Side-chain recognition between a nanobody and repressor protein C

The target is repressor protein C from Enterobacterales, or possibly one domain of it. Its site is a mostly helical surface where leucine and methionine side chains lie among polar and charged ones.

The target sequence is: MNMSQKIRAIRKAEGLTQIKFCELTNIPLGTLKNYEGDHSSPGLSTILQITNHPKFEKYTLWLMTDKTAPESGQISPTLSPDGAEHKMSHHLGRKTG

The starting binder, a 123-residue nanobody, is: EVQLVESGGGLVKPGGSLRLSCAASGRTFSIYIMAWFRQAPGKEREFVSAISGDGSTGYADSVKGRFTISRDNAKNSLYLQMNSLRAEDTAVYYCAAIRLRPPGSPGRPTVYWGQGTLVTVSS

The two are predicted to dock like this:
């Protein structure tokens, strides 16, 4: 999954339209559309606007390296928020790392 | 608080290879996500590759299969092996150290940058 696909996955996992995602991150809408259409690679400013945002900073490790560290609060957009089972079992093990 | 110094850039023909190094000074190299970014003339600095403290890696699609990031925590060093170089790889390459903030802490991730090393891929 390339950087553009990962940014789209974050947006979709948070249930946001492109417009709302841009409002939260201060990314220009035309810029986001170019990334999600694979017309250009995301630049540093776009990456920082996502990783610096309180709602999206939890994806920083995954965005950079495809890995998660739930014990440190770093997740992927494919981790389920329905996680009563995940929360119960992984709450006790979140700090095992 | 961490200082980063890149080396290994140079002129290379298409299809060639280079190995970039980044020496870090500081006490806790392993806490950083280490990364390479690059900036071609007239373009914004863009992501190339990253490696976590435990060795998990990520790559931009344009460099997957050609570039390999690695780190040596004992030597406080980050590396980028660049193979099958192309003209579009021409850029200044920057080492970055990214410190994530703990969950619930205020503020932004801290990013430290090196000075850059020039890679030119030309016939």
């Amino acid at each position: 999954m390339n950087m553009s696909q990962k940014i789209r996955a974050i947006r979709k996992a948070e249930g946001l339209t492109q417009i709302k995602f841009c409002e939260l991150t201060n990314i220009p809408l035309g810029t986001l559309k170019n990334y999600e259409g694979d017309h250009s690679s995301p630049g540093l400013s776009t990456i920082l606007q996502i990783t610096n945002h309180p709602k999206f900073e939890k994806y920083t490790l995954w965005l950079m390296t495809d890995k998660t560290a739930p014990e440190s609060g770093q997740i992927s957009p494919t981790l389920s928020p329905d996680g009563a089972e995940h929360k119960m079992s992984h709450h006790l093990g979140r700090k095992t790392g | 608080e961490v200082q980063l110094v890149e080396s290994g850039g140079g002129l290379v023909k298409p299809g060639g290879s280079l190995r970039l190094s980044c020496a870090a000074s500081g006490r806790t190299f392993s806490i950083y996500i280490m990364a390479w970014f690059r900036q071609a003339p007239g373009k914004e600095r863009e992501f190339v590759s990253a490696i976590s403290g435990d060795g998990s890696t990520g790559y931009a699609d344009s460099v997957k299969g050609r570039f390999t990031i690695s780190r040596d925590n004992a030597k406080n060093s980050l590396y980028l092996q660049m193979n099958s170089l192309r003209a579009e790889d021409t850029a200044v390459y920057y080492c970055a150290a990214i410190r994530l903030r703990p969950p619930g802490s205020p503020g932004r991730p801290t990013v430290y940058w090196g000075q850059g090393t020039l890679v030119t891929v030309s016939s």

Numbering is sequential along each chain and follows no antibody scheme. All structures and binding changes here are computed predictions, not observations.

At the outset, the binder's framework residues Phe37, Arg45 and Trp113 gather around target Leu44, while its Phe47 and Ala50 meet target Met64. Of the binding loops, CDR1 reaches target Leu61, CDR2 extends to Lys67, and CDR3 covers Thr51, Asn52 and Thr60. Each step alters the template, the best design so far, and its changes are kept only if predicted binding improves.

The first step changes binder serine 56, which rests against target Lys67, to glutamate. With this change, binding is expected to decrease relative to the template. The model cannot place the variant reliably, so contacts offer no explanation, but a nearby lysine evidently does not guarantee a benefit from an acid.

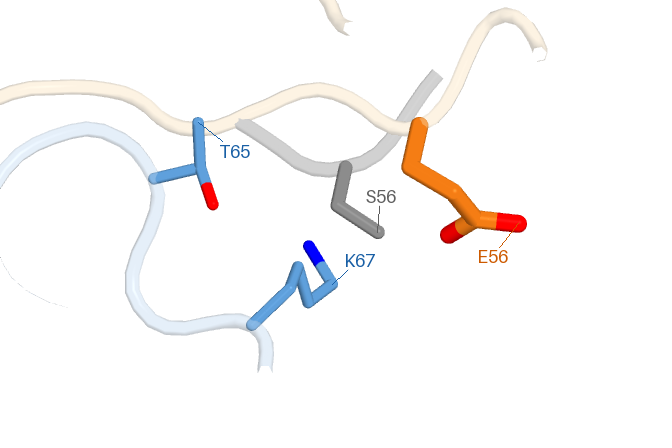
Serine 56 to glutamate beside target Thr65 and Lys67, with the old side chain gray, the new one orange and target residues blue. Dashes in these pictures mark polar contacts in a single prediction; the text counts only contacts that most of the models share.

The next step pairs isoleucine 33 to phenylalanine with glycine 58 to glutamate. Binder Ile33 lies against target Leu61, and Gly58 grazes target Met64 and Thr65. This variant is predicted to be a weaker binder than the template. Its position on the target is uncertain, and the effect of the larger ring cannot be separated from that of the added charge.

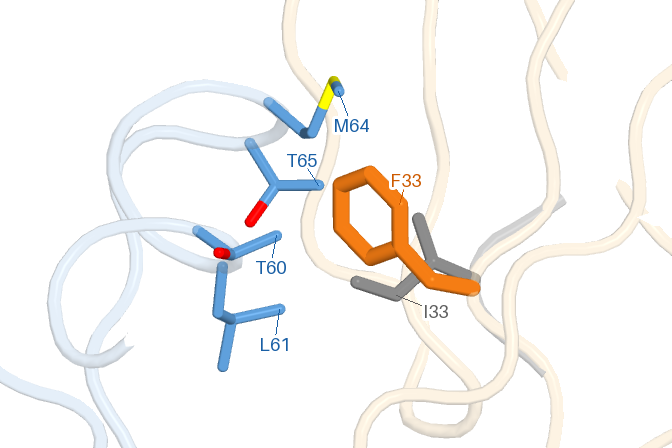
Isoleucine 33 to phenylalanine, overlaid on the template's pose, near target Leu61 and Met64.

Serine 56 to glycine, glycine 58 to asparagine and arginine 108 to glutamine come together. On the target, the serine contacts Lys67, the glycine brushes Met64 and Thr65, and the arginine meets Asn52. Per the model, the combination probably enhances recognition greatly, and it becomes the template. Binder Asn58 packs against target Met64 and Thr65 and hydrogen-bonds to the backbone of Leu63 and Met64. Gln108 hydrogen-bonds to target Asn52, while Gly56 makes little contact. An amide suits exposed backbone, making Asn58 a plausible contributor, though this step isolates none of the changes.

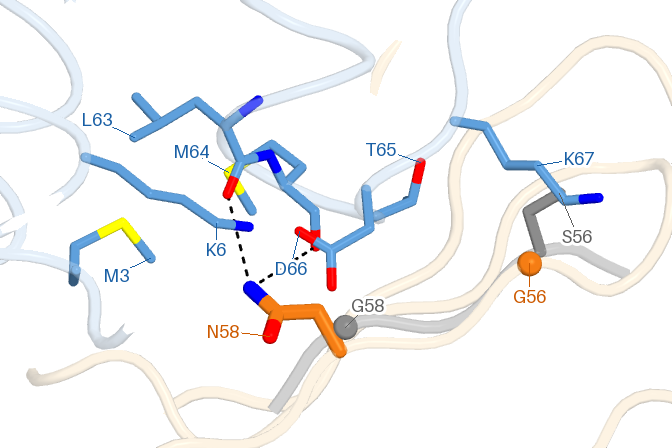
Glycine 58 to asparagine and serine 56 to glycine, with target Leu63, Met64, Thr65 and Lys67.

In CDR2, serine 52, which sits against target Thr65, is changed to arginine. Given this change, the binder is predicted to bind much worse. No dependable arrangement of the complex emerges; a long, charged side chain may fit poorly where a small, neutral one sat.

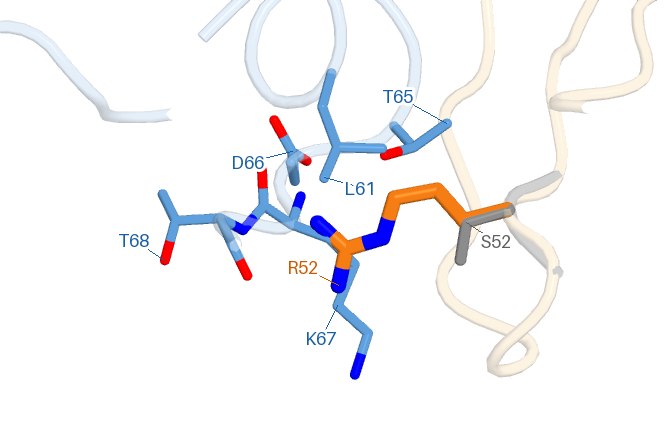
Serine 52 to arginine, overlaid on the template's pose, near target Leu61, Thr65 and Lys67.

Aspartate 54 to alanine is combined with asparagine 58 to glutamine. Binder Asp54 only skims target Lys67, whereas Asn58 engages target Leu63, Met64 and Thr65. The computed effect is unfavorable for binding. Gln58 keeps the bond to the target's Leu63 backbone and adds one to Lys6, but gives up the Met64 backbone bond and the packing on Thr65. Binder Glu44 also loses its bond to the backbone of target Leu44. The longer amide may overreach, although removal of the aspartate could also matter.

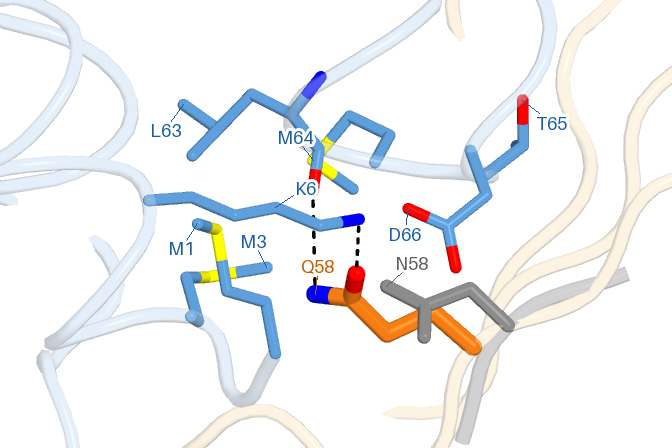
Asparagine 58 to glutamine among target Lys6, Leu63, Met64 and Thr65.

In CDR3, leucine 100, which lies against target Thr60 and Gln74, is changed to asparagine. The prediction reads as a probable large loss in affinity. The model finds no convincing fit for the variant. Since the two side chains are similar in size, the leucine's nonpolar surface is probably what counts.

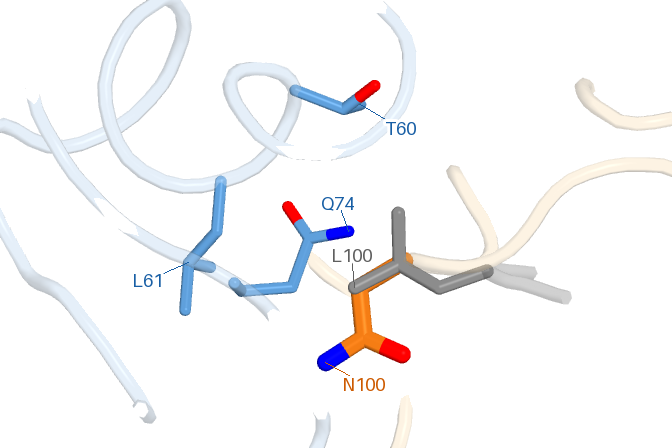
Leucine 100 to asparagine beside target Thr60, Leu61 and Gln74.

Asparagine 58 to aspartate alters the binder residue bonded to the backbone of target Leu63 and Met64. Once this change is made, binding is expected to fall far below that of the template. The bound geometry is unresolved, but chemistry suggests a reason. Aspartate keeps the shape of asparagine while replacing its hydrogen-bond donor with a charged oxygen, a poor partner for backbone carbonyls.

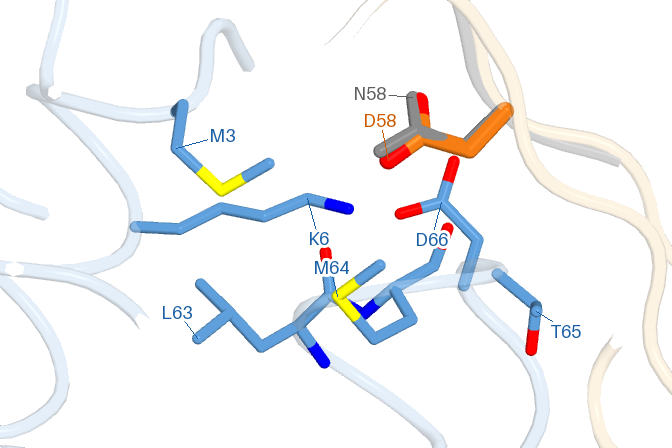
Asparagine 58 to aspartate, overlaid on the template's pose, near target Leu63, Met64 and Thr65.

Alanine 50 to valine is joined by threonine 57 to tyrosine. Binder Ala50 abuts target Met64, and Thr57 lightly touches target Thr65 and Asp66. The variant is modelled as a much weaker binder, with no trustworthy placement on the target. Both changes add bulk, so crowding is plausible at either position.

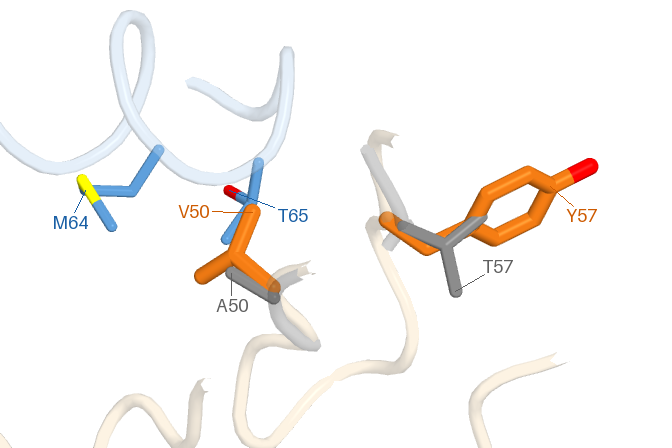
Alanine 50 to valine and threonine 57 to tyrosine, overlaid on the template's pose, with target Met64 and Thr65.

Isoleucine 98 to leucine reshapes a CDR3 residue that scarcely reaches target Met64. According to the model, this probably impairs recognition. Leu98 makes an equally faint contact, now with target Thr60, and such marginal contacts do not explain the loss.

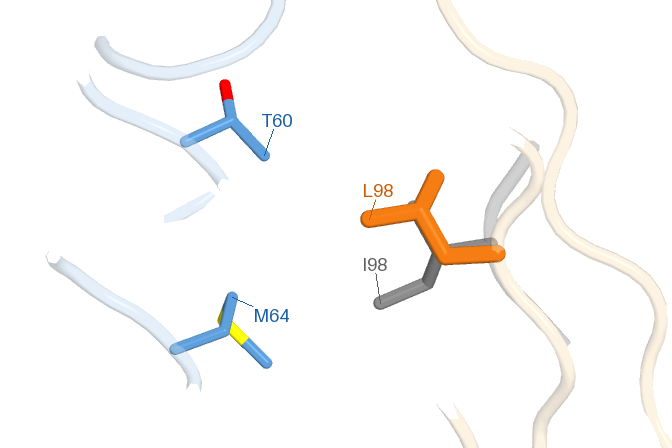
Isoleucine 98 to leucine near target Thr60 and Met64.

Glutamine 108 to proline replaces a binder side chain that both touches and hydrogen-bonds to target Asn52. With proline, the binder is predicted to bind better, and the change is carried forward. Pro108 retains the packing without the hydrogen bond. That bond appears dispensable, and a compact residue may suit this part of the loop.

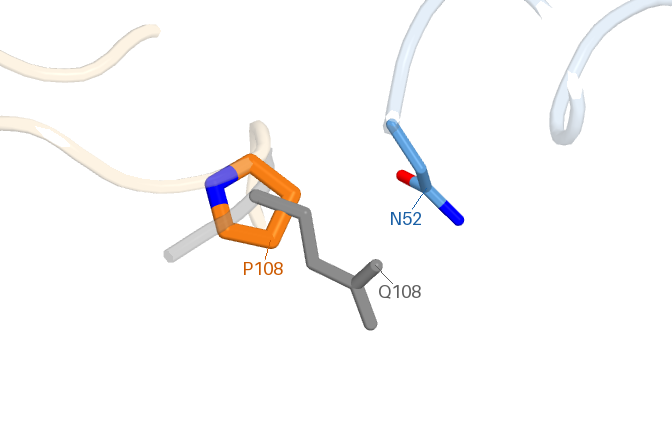
Glutamine 108 to proline beside target Asn52.

The following step combines glycine 56 to aspartate, asparagine 58 to glycine and proline 103 to arginine. Binder Gly56 grazes target Thr65 and Lys67, Asn58 holds the target's Leu63 backbone while covering Met64 and Thr65, and Pro103 meets target Ser72. The predicted effect is strongly unfavorable for binding. The complex cannot be modelled with confidence. Loss of the asparagine would fit the earlier results, but any of the changes could contribute.

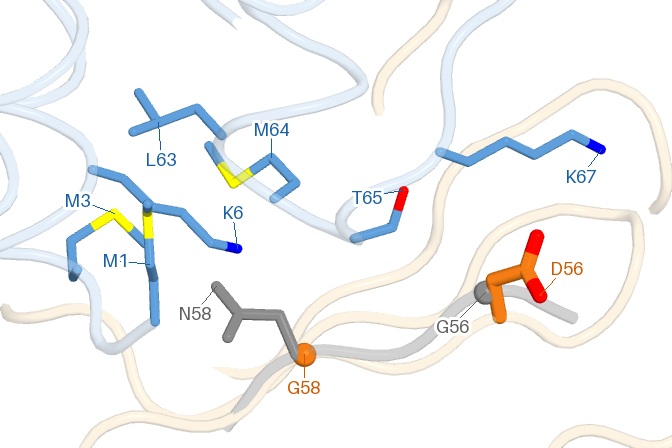
Asparagine 58 to glycine and glycine 56 to aspartate, with target Leu63, Met64, Thr65 and Lys67.

Proline 109 to asparagine accompanies valine 111 to threonine. Binder Pro109 rests on target Thr51 and Thr60, and Val111 just reaches target Leu48. The model points to a probable gain in affinity, and both changes enter the template. Asn109 hydrogen-bonds to target Thr60 and the backbone of Thr51, while Thr111 stays peripheral. Binder Arg101 gains a salt bridge to target Glu57, although Glu44 loses its packing on target Ser45. The new polar pairings may explain the gain, but neither change is tested alone.

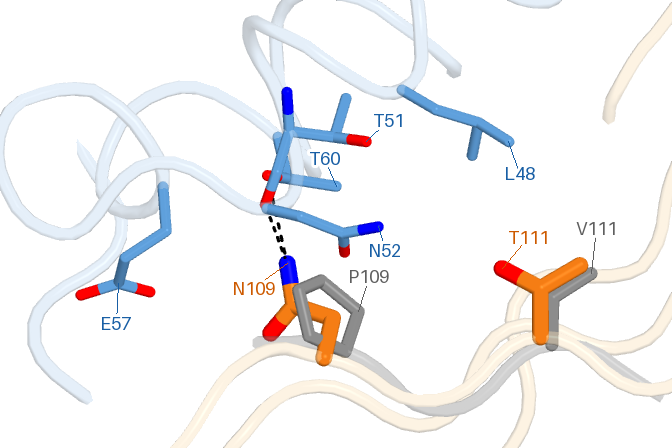
Proline 109 to asparagine and valine 111 to threonine, with target Leu48, Thr51, Glu57 and Thr60.

Alanine 50 to valine now appears by itself, at the binder's contact with target Met64. Binding is expected to decrease sharply relative to the template. The variant has no well-defined bound position, but this time valine alone accounts for the loss. The space against the methionine probably admits a methyl group and little more.

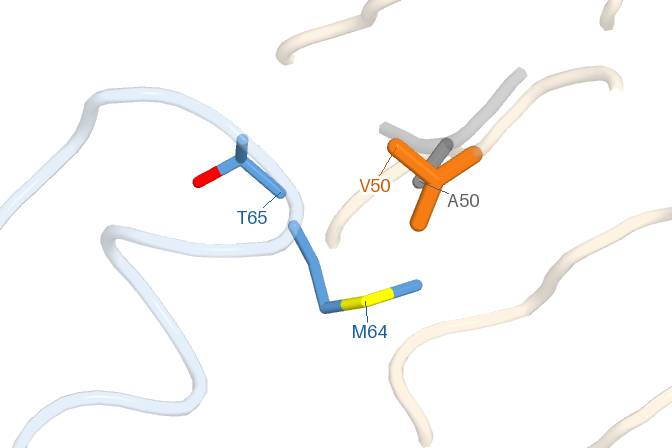
Alanine 50 to valine beside target Met64 and Thr65.

Serine 52 to tyrosine is paired with asparagine 109 to leucine. Binder Ser52 contacts target Thr65, and Asn109 bonds to target Thr51 and Thr60. The result is predicted to be a far weaker binder. Tyr52 spreads over target Leu61, Thr65 and Lys67. Leu109 touches target Thr60 and bonds through its own backbone to Asn52, but the amide's bonds are gone. So are the salt bridge from binder Arg101 and the packing of binder Ile98 on target Met64. The added nonpolar contact apparently cannot make up for these losses.

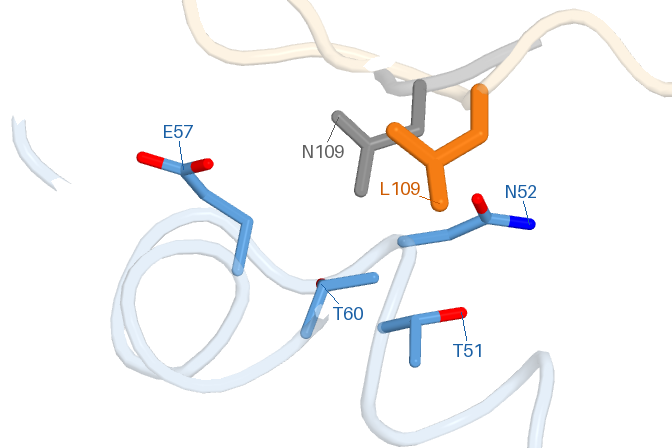
Asparagine 109 to leucine among target Thr51, Asn52, Glu57 and Thr60.

Binder proline 108, which leans on target Asn52, is changed to threonine. Per the model, this probably enhances recognition, and the variant becomes the template. Thr108 packs against the same residue, so the contacts do not explain its advantage over proline.

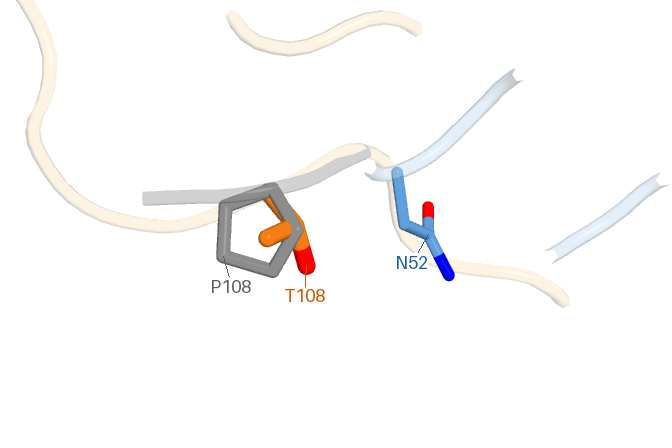
Proline 108 to threonine beside target Asn52.

Serine 52 to aspartate, asparagine 58 to glycine and threonine 108 to lysine are made together. On the target, the serine meets Thr65, the asparagine spans Leu63 to Thr65, and the threonine touches Asn52. So changed, the binder is expected to bind much worse. Asp52 contacts target Leu61 instead, and Gly58 and Lys108 keep only glancing contacts. Binder Phe37 loses its packing on target Ile47 and Met64, and binder Asp61 its bond to target Asn2. The disturbance seems to spread into the framework, with no single change identifiable as the cause.

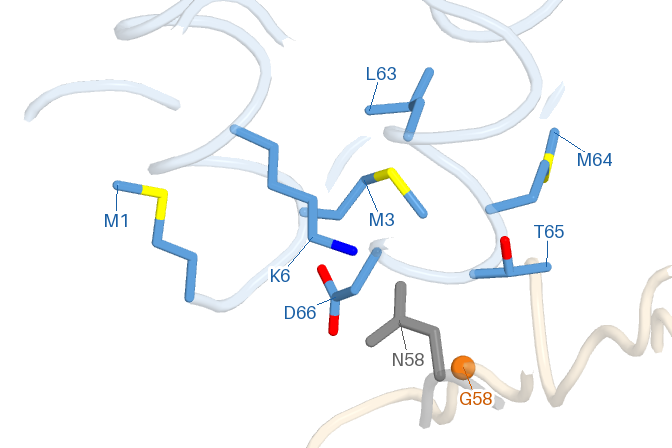
Asparagine 58 to glycine near target Leu63, Met64 and Thr65.

Serine 52 to arginine is repeated on the current template, where the serine still adjoins target Thr65. The computed effect is highly unfavorable for binding. Arg52 lies across target Leu61, Thr65 and Lys67. Its wider contact may be outweighed by crowding or by repulsion from the lysine.

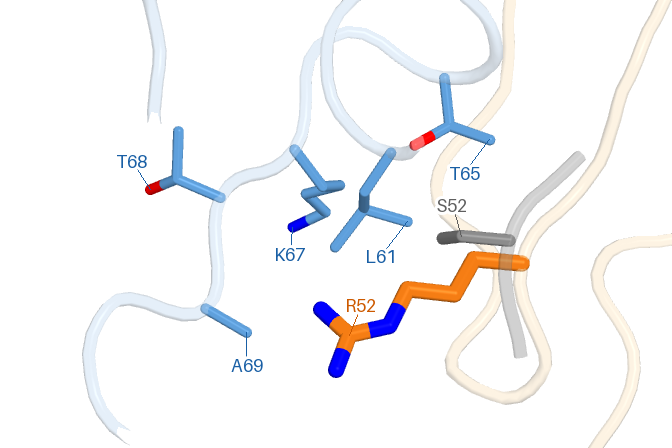
Serine 52 to arginine among target Leu61, Thr65 and Lys67.

Binder isoleucine 98, by now packed against target Met64, is changed to arginine. The prediction suggests a loss in affinity. Arg98 hydrogen-bonds to target Thr51 and Asn52. Meanwhile, binder Asn109 exchanges its bonds to target Thr51 and Thr60 for one to Glu57, and binder Thr108 loses its packing on Asn52. The arginine appears to compete with its neighbors for partners while abandoning the methionine.

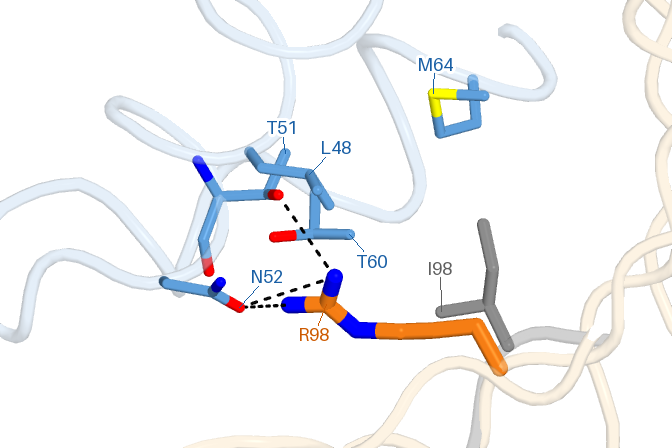
Isoleucine 98 to arginine among target Thr51, Asn52, Thr60 and Met64.

The best design overall differs from the start by carrying Gly56, Asn58, Thr108, Asn109 and Thr111. It is predicted to bind far better than the starting nanobody, and its interface is modelled with confidence.

Its sequence is: EVQLVESGGGLVKPGGSLRLSCAASGRTFSIYIMAWFRQAPGKEREFVSAISGDGGTNYADSVKGRFTISRDNAKNSLYLQMNSLRAEDTAVYYCAAIRLRPPGSPGTNTTYWGQGTLVTVSS

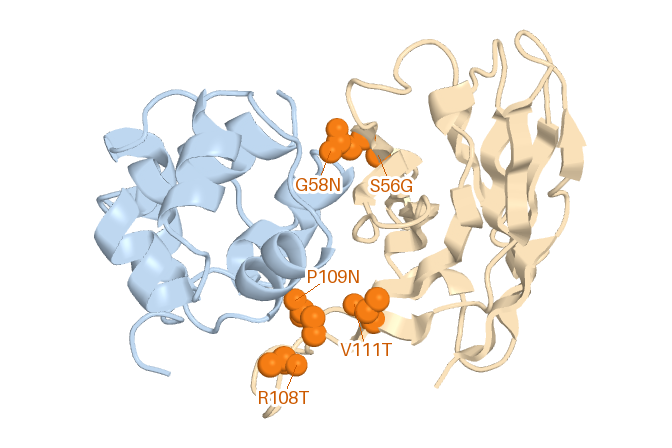
The final complex, with the target pale blue, the binder pale orange and side chains that differ from the start as orange spheres.

The predictions favor a binder that covers the target's nonpolar patch and places short, neutral polar groups around it. Binder Phe37, Phe47 and Trp113 together cover target Leu44 and Met64, and binder Glu44 and Arg45 bond to the nearby target backbone, though none of these is varied. Single changes support a small alanine at binder position 50 and isoleucine at 98, both against target Met64, and a nonpolar leucine at 100 against target Thr60 and Gln74.

Around that patch, the predictions favor asparagine at binder position 58 for the target's Leu63 backbone, serine at 52 beside target Thr65, and a compact threonine at 108 beside target Asn52. Asparagine at 109 appears to suit target Thr51 and Thr60, although it is tested only in combination. Binder Asp54 and Arg101 supply modelled salt bridges to target Lys67 and Glu57, respectively. The predictions disfavor added bulk at binder positions 50 and 52, acids at 56 and 58, and long side chains that gain contacts by displacing those of their neighbors.